A binder that settles on the open face of a β-sheet has to cover nonpolar side chains while accommodating the charged and polar groups scattered among them. The fungal 30S ribosomal protein S6 posed this problem to a nanobody of 113 residues. All structures and binding outcomes here were computational predictions, not experimental measurements.

The target sequence was: MPFYELVCISRARLSEPNLADLLRKTATQVMERGGVVRGFENMGEQALPYRMKRHQTYHSEGRYWLMHFDANPNTLTTMDAKLRVDPRVIRHTFIKLGSKLEDVVARPDKT

The starting nanobody was: DVQLQASGGGSVQAGGSLRLSCVASQNISRMYYLGWYRQVPGSQRERVALIGVNGTNYAGSVEGRFTISRDNAKNSIYLQMNNLKPEDSAVYYCRAFSDGSYWGQGTQVTVSS

Predicted structure:
């Protein structure tokens, strides 16, 4: 399975339970499709580079966070669709960080 | 379209320092985040450092040794790498995110023991 990074900017000042719900739902989409979530990193609240409109609301700040995960590429399509419609999400991007080469190198001795 | 030009790689002995530079063809002040990633042949690309408007993030393996910075006037980001180790040897890529996602061409860093 390829290795990915999700970089996400969510609305500023989400309550802790609301932010946790977003993170949990995102992780669940990965795990439900046979993927593995390696972890999350909280980058805190930051100013946006400019005021932007998302989901009919203007934003000047956002909560930046990361998720590292392994998933089939078709899982990204589902994740992308859900993140695009979630009113808590301002922007997101997926970054492919690895192919299956580690799996090939690690596998020959086991099978 | 954002073009990114990475430079500053080279060979150093363990414990040494290097400073990587990445120059963008567009105004980086409008970008959501920029960063450095690295890759050893045959391995996955690894996040090294990210920088937003006023926040930074580092991989645990480089925290305390590497510093990412930005100079909006020069449309540049930098990676100061101190106390380099052989395991830091890789091609280092800069990345920018604005209305799209863009990669630099990479610069080779080689650390000999």
């Amino acid at each position: 399975m390829p290795f990915y990074e999700l970089v996400c900017i969510s609305r500023a000042r989400l309550s802790e339970p609301n932010l946790a719900d977003l993170l949990r739902k995102t992780a669940t989409q990965v795990m439900e499709r046979g993927g593995v979530v390696r972890g999350f990193e909280n980058m805190g609240e930051q100013a946006l580079p400019y005021r932007m409109k998302r989901h009919q609301t203007y934003h000047s700040e956002g909560r930046y966070w990361l998720m590292h995960f392994d998933a089939n590429p078709n899982t990204l399509t589902t994740m992308d669709a859900k993140l695009r419609v979630d009113p808590r999400v301002i922007r997101h991007t997926f970054i492919k960080l690895g192919s299956k080469l580690e799996d090939v190198v690690a596998r020959p001795d086991k099978t | 379209d954002v073009q990114l030009q990475a430079s500053g790689g080279g060979s150093v002995q363990a414990g040494g320092s290097l400073r990587l530079s990445c120059v963008a063809s567009q105004n980086i002040s409008r970008m959501y985040y920029l960063g450095w990633y690295r890759q050893v042949p045959g391995s996955q690309r690894e996040r090294v450092a990210l920088i937003g408007v006023n926040g930074t993030n580092y991989a645990g393996s480089v925290e305390g040794r590497f510093t990412i910075s930005r100079d909006n006037a020069k449309n540049s980001i930098y990676l100061q790498m101190n106390n380099l180790k052989p395991e830091d040897s890789a091609v280092y890529y800069c990345r920018a995110f604005s209305d799209g996602s863009y990669w630099g061409q990479g610069t080779q860093v080689t650390v000999s023991s």

Numbering is sequential along each chain and follows no antibody scheme; residues belong to the nanobody unless assigned to the target. Initially, CDR1 lay against target Val7, Ile9 and the loop around Pro49, CDR2 against target Met43 and Gln46, and CDR3 against target Arg91, Thr93 and Ile95. The framework reached target Glu5, Glu41 and Leu97. Each round was compared with the best design so far, called the reference.

The first round combined Tyr33Lys in CDR1 with Gly52Ala in CDR2, and scored far below the starting design. Tyr33 had rested on target Val7 and Tyr64, while Gly52 had only grazed target Gln46. The variant could not be placed reliably, and this round alone could not apportion the loss between the mutations.

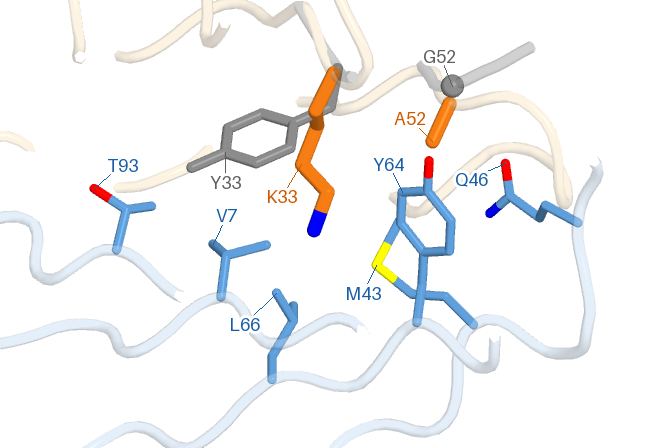
Tyr33Lys and Gly52Ala are overlaid on the earlier pose near target Val7, Gln46 and Tyr64, with old side chains gray, new ones orange and target residues blue. Throughout, dashed lines are the polar contacts of just the one model drawn; the description keeps to bonds found in a majority of the models.

With Tyr32Leu in CDR1, computed binding went up sharply. The tyrosine had lain against target Ile9, Pro49 and Met52 and hydrogen-bonded to target Tyr50 and Arg91. Leucine kept the first group of contacts and exchanged those bonds for one from its backbone to target Tyr64, while Gly55 lost a bond to target Gln46. A smaller nonpolar side chain probably let the loop seat better. This variant became the reference.

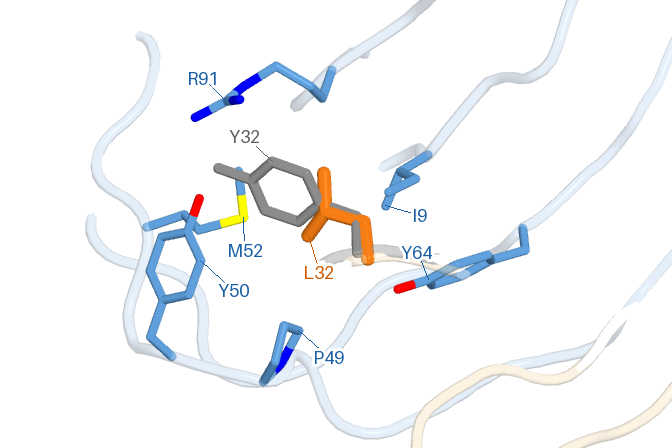
Tyr32Leu is shown among target Ile9, Pro49, Tyr50, Met52, Tyr64 and Arg91.

Leu32Asn, at the same position, scored far below the reference and left no dependable pose. Asparagine is close to leucine in size, so the likely difficulty was its polar amide, a poor partner for target Ile9, Pro49 and Met52.

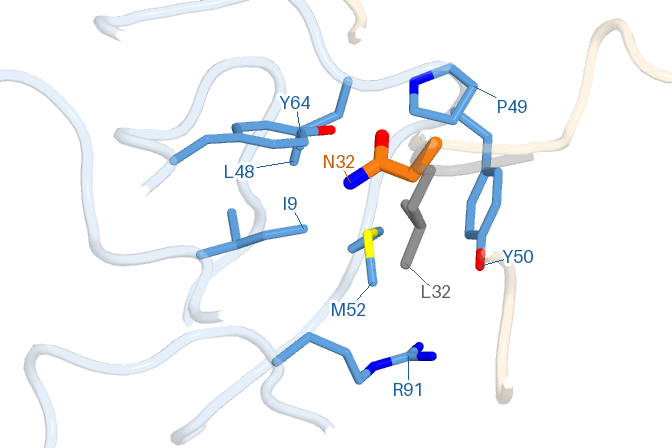
Leu32Asn is overlaid on the earlier pose beside target Ile9, Pro49 and Met52.

Round four paired Ser29Ile in CDR1 with Arg95Leu in CDR3, leaving computed binding about level and the reference in place. Either residue at 29 merely brushed target Pro49, and leucine at 95 leaned on target Ile95 as arginine had. Tyr33 gained contact with target Tyr64, and Ser98 a backbone hydrogen bond to target Arg91, without net benefit.

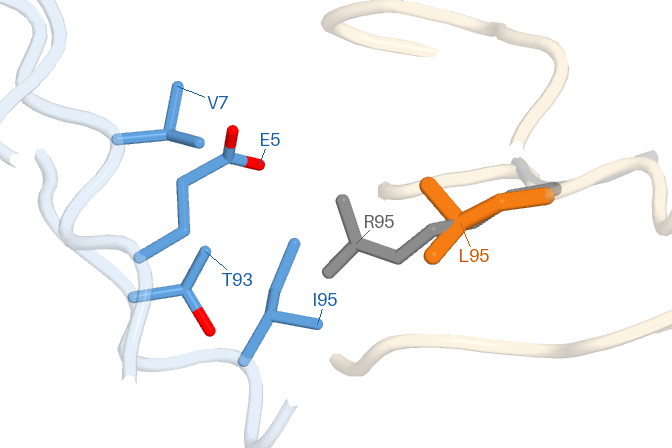
Arg95Leu appears with target Glu5, Val7, Thr93 and Ile95.

Ser29Asn in CDR1 together with Gly55Pro in CDR2 sent computed binding steeply down. Position 29 remained peripheral, and proline lost glycine's faint contact with target Gln46. The nanobody's Val53 and Asn54 now engaged target Met43, while Leu50 left target Leu66 and framework contacts with target Glu5 and Arg38 were lost. Proline's constrained backbone may have reshaped CDR2, though its effect was not isolated.

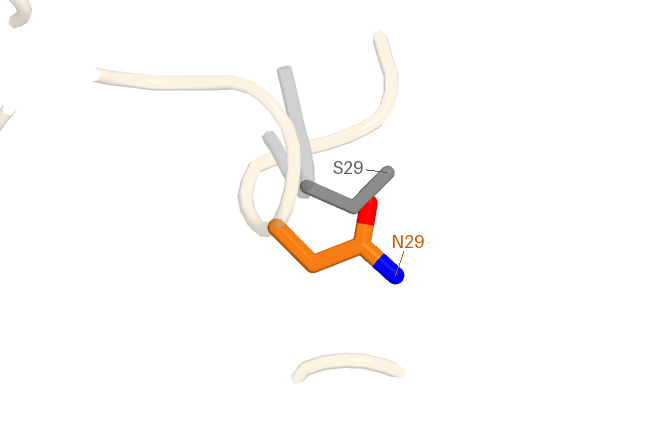
Ser29Asn is shown with no target residue near enough to draw.

The sixth variant, carrying Arg30Tyr in CDR1 and Asn57Asp in CDR2, scored far below the reference. Position 30 skimmed target Pro49 and Tyr50 before and after. Aspartate at 57 preserved the contact with target Met43 but brought a negative charge against target Glu41. Repulsion between the carboxylates was a plausible cause, although the mutations were tested only together.

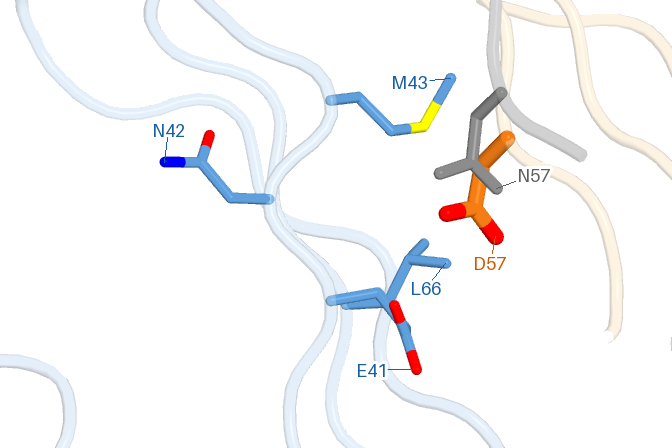
Asn57Asp is drawn beside target Glu41, Asn42, Met43 and Leu66.

Asn54Met in CDR2 made no appreciable difference and was not kept. Asparagine's hydrogen bond to the backbone of target Ala47 gave way to a glancing contact with target Gln46. The Gly55 backbone regained its bond to that glutamine, perhaps in compensation.

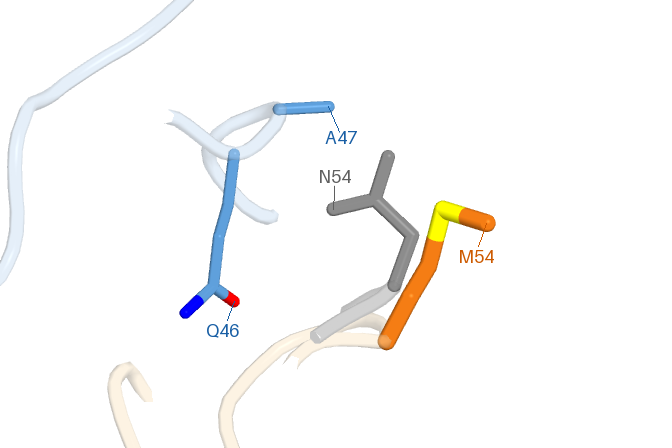
Asn54Met is shown next to target Gln46 and Ala47.

After Leu50Glu in CDR2, computed binding went far down. Leucine had covered target Met43 and Leu66, and the variant found no convincing placement. Burying a carboxylate on this nonpolar patch would presumably strip away its water without offering a partner in return.

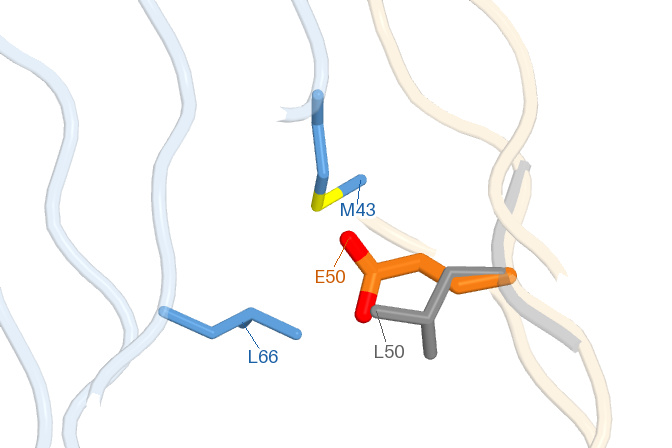
Leu50Glu is overlaid on the earlier pose against target Met43 and Leu66.

Round nine, Arg30Ala in CDR1 with Asp99Glu in CDR3, scored about even with the reference, which stood. Alanine grazed target Pro49 and Tyr50 much as arginine had, and glutamate lost aspartate's marginal contact with target Arg91. Both side chains seemed to contribute little from the rim.

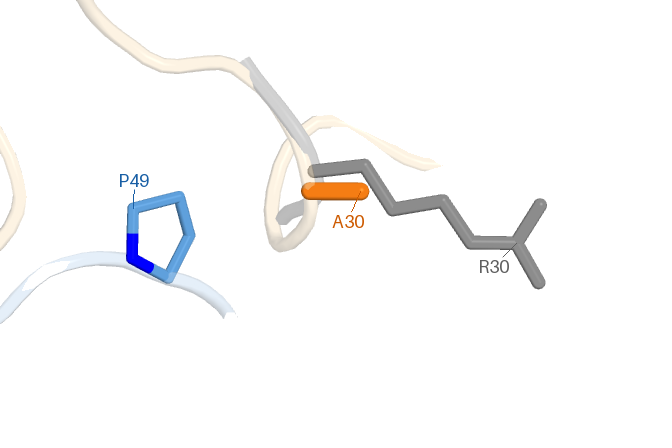
Arg30Ala appears beside target Pro49.

When Gly55Ser in CDR2 was combined with Phe97Tyr in CDR3, computed binding held steady, and neither was retained. Serine hydrogen-bonded to target Gln46, while tyrosine stayed on target Thr93 and bonded to the backbone of target His92. The new bonds may only have repaid the cost of removing water from these groups.

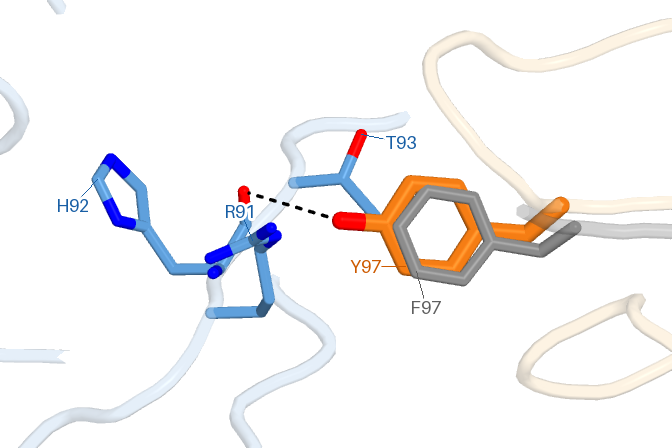
Phe97Tyr is drawn with target Arg91, His92 and Thr93.

Gly52Ala, tried alone in round eleven, scored above the reference. Where glycine had scarcely reached the target, the added methyl group met target Gln46 and Tyr64, apparently filling a small gap beneath CDR2. Hydrogen bonds formed from Gly55 to target Gln46 and from Arg95 to target Thr93, although Gln44 lost one to target Arg38. The reference now carried Tyr32Leu and Gly52Ala.

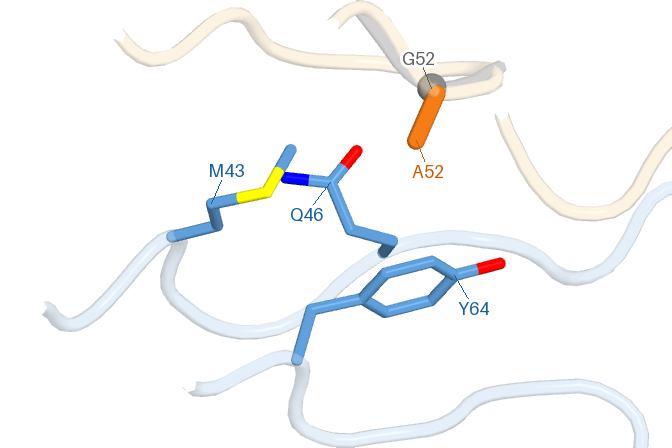
Gly52Ala is shown among target Met43, Gln46 and Tyr64.

Tyr58Asp in CDR2 brought computed binding down by a wide margin. Tyrosine had made only slight contact with target Glu41; aspartate put a like charge near it, and neighboring Asn57 lost its hydrogen bond to that glutamate. This single mutation supported the repulsion proposed for round six.

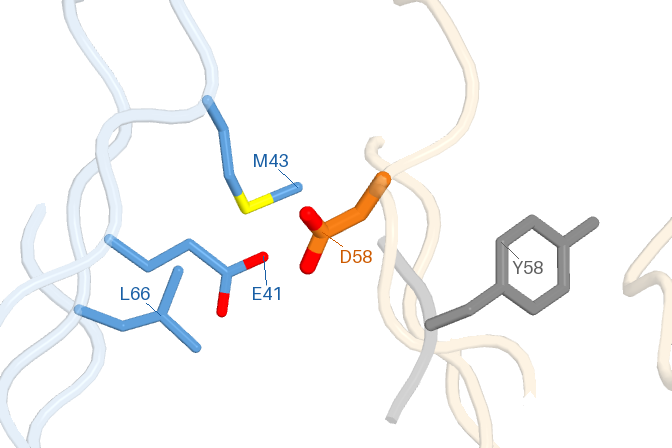
Tyr58Asp appears near target Glu41, Met43 and Leu66, with the old binder overlaid on the new pose.

On its own, Tyr33Lys in CDR1 scored far below the reference, with no trustworthy pose. The ring had been lying on target Val7 and Thr93, where a lysine charge would probably be buried without compensation. In hindsight, this mutation likely explained the first round's loss and had masked the benefit of Gly52Ala.

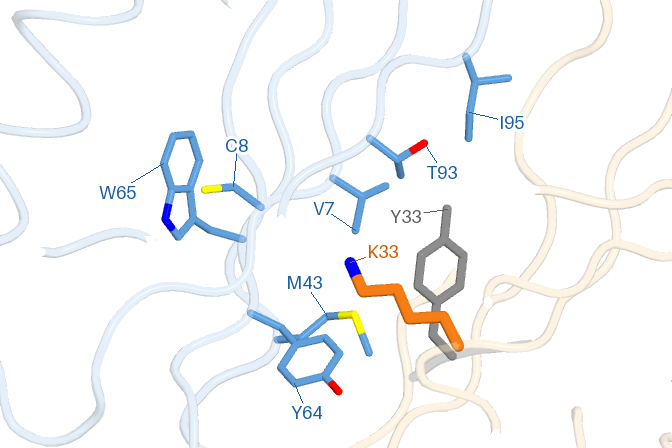
Tyr33Lys is overlaid on the earlier pose near target Val7, Met43, Tyr64 and Thr93.

Round fourteen introduced Leu32His in CDR1, and computed binding went down heavily. Histidine still touched target Ile9, Pro49 and Met52, and hydrogen-bonded to target Tyr50, Tyr64 and Arg91. Elsewhere, Tyr33 lost contact with target Thr93 and Tyr37 with target Ile95, while Arg95 replaced Arg47 in a salt bridge to target Glu5. As with the original tyrosine, polar bonds here seemed a poor substitute for leucine's nonpolar fit.

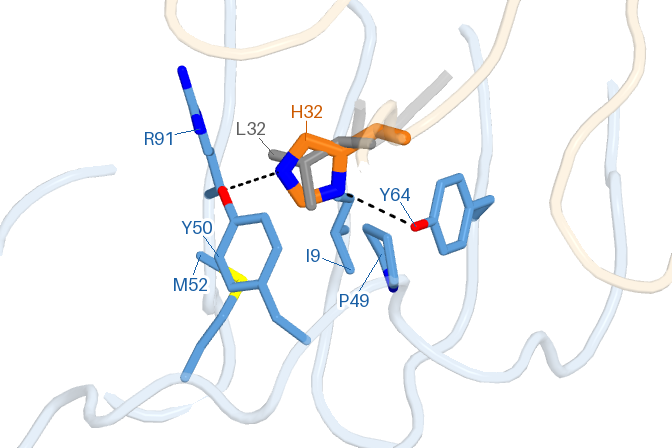
Leu32His is drawn among target Ile9, Pro49, Tyr50, Met52, Tyr64 and Arg91.

Asn54Asp in CDR2 scored on a par with the reference and was not adopted. Both side chains only brushed target Gln46. Unlike the aspartates at 57 and 58, this one made no close approach to target Glu41, which may explain why it was tolerated.

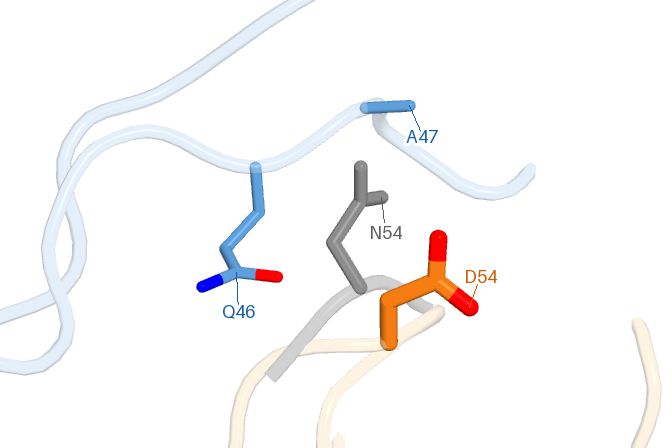
Asn54Asp is shown beside target Gln46 and Ala47.

When Tyr33Leu in CDR1 was joined by Phe97Leu in CDR3, computed binding went up, and both were kept. Position 33 held on to target Val7 and traded target Thr93 for target Met43 and Tyr64. The nanobody's new Leu97 stayed on target Thr93 and also reached target Val7. Leu32 gained contact with target Tyr50, although Arg47 lost its salt bridge to target Glu5 and Arg95 its bond to target Thr93. The leucines may have fitted around the target's valine better than the rings had, but neither could be credited separately.

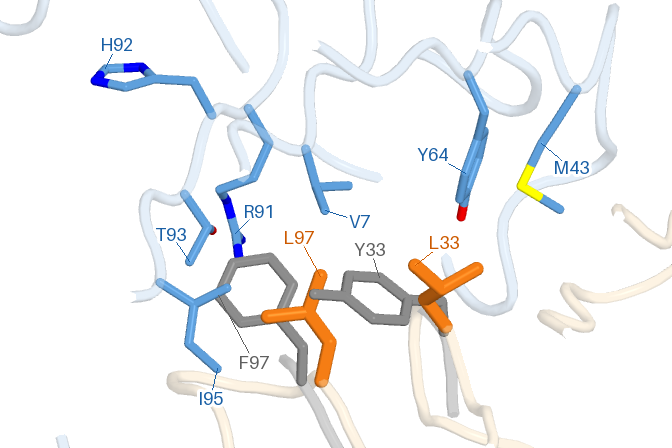
Tyr33Leu and Phe97Leu appear with target Val7, Met43, Tyr64 and Thr93.

The best design thus carried Tyr32Leu, Tyr33Leu, Gly52Ala and Phe97Leu. It scored far above the start, and its interface was predicted with confidence.

Its sequence was: DVQLQASGGGSVQAGGSLRLSCVASQNISRMLLLGWYRQVPGSQRERVALIAVNGTNYAGSVEGRFTISRDNAKNSIYLQMNNLKPEDSAVYYCRALSDGSYWGQGTQVTVSS

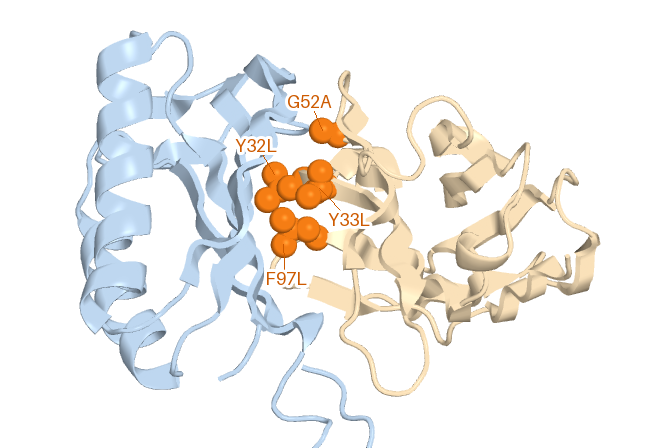
The whole final complex shows the target in pale blue and the nanobody in pale orange, with side chains that differ from the start as orange spheres.

Against this target, the predictions favored aliphatic side chains of modest size at the center of the interface: leucine at 32 against target Ile9, Pro49 and Met52, leucine at 50 over target Met43 and Leu66, alanine at 52 beside target Gln46 and Tyr64, and leucines at 33 and 97, taken as a pair, around target Val7.

Polar contacts surrounded this core in the final model. Tyr37 and Arg95 engaged target Glu5, Arg47 and Asn57 engaged target Glu41, and the Arg45 backbone paired with that of target Leu97, although the framework positions were never varied. Positions 30, 54 and 99 accepted substitutions without gain, and extra hydrogen bonds were no guarantee of improvement. The predictions argued against polar side chains at 32, lysine at 33, glutamate at 50, acidic residues near target Glu41 and, less certainly, proline at 55.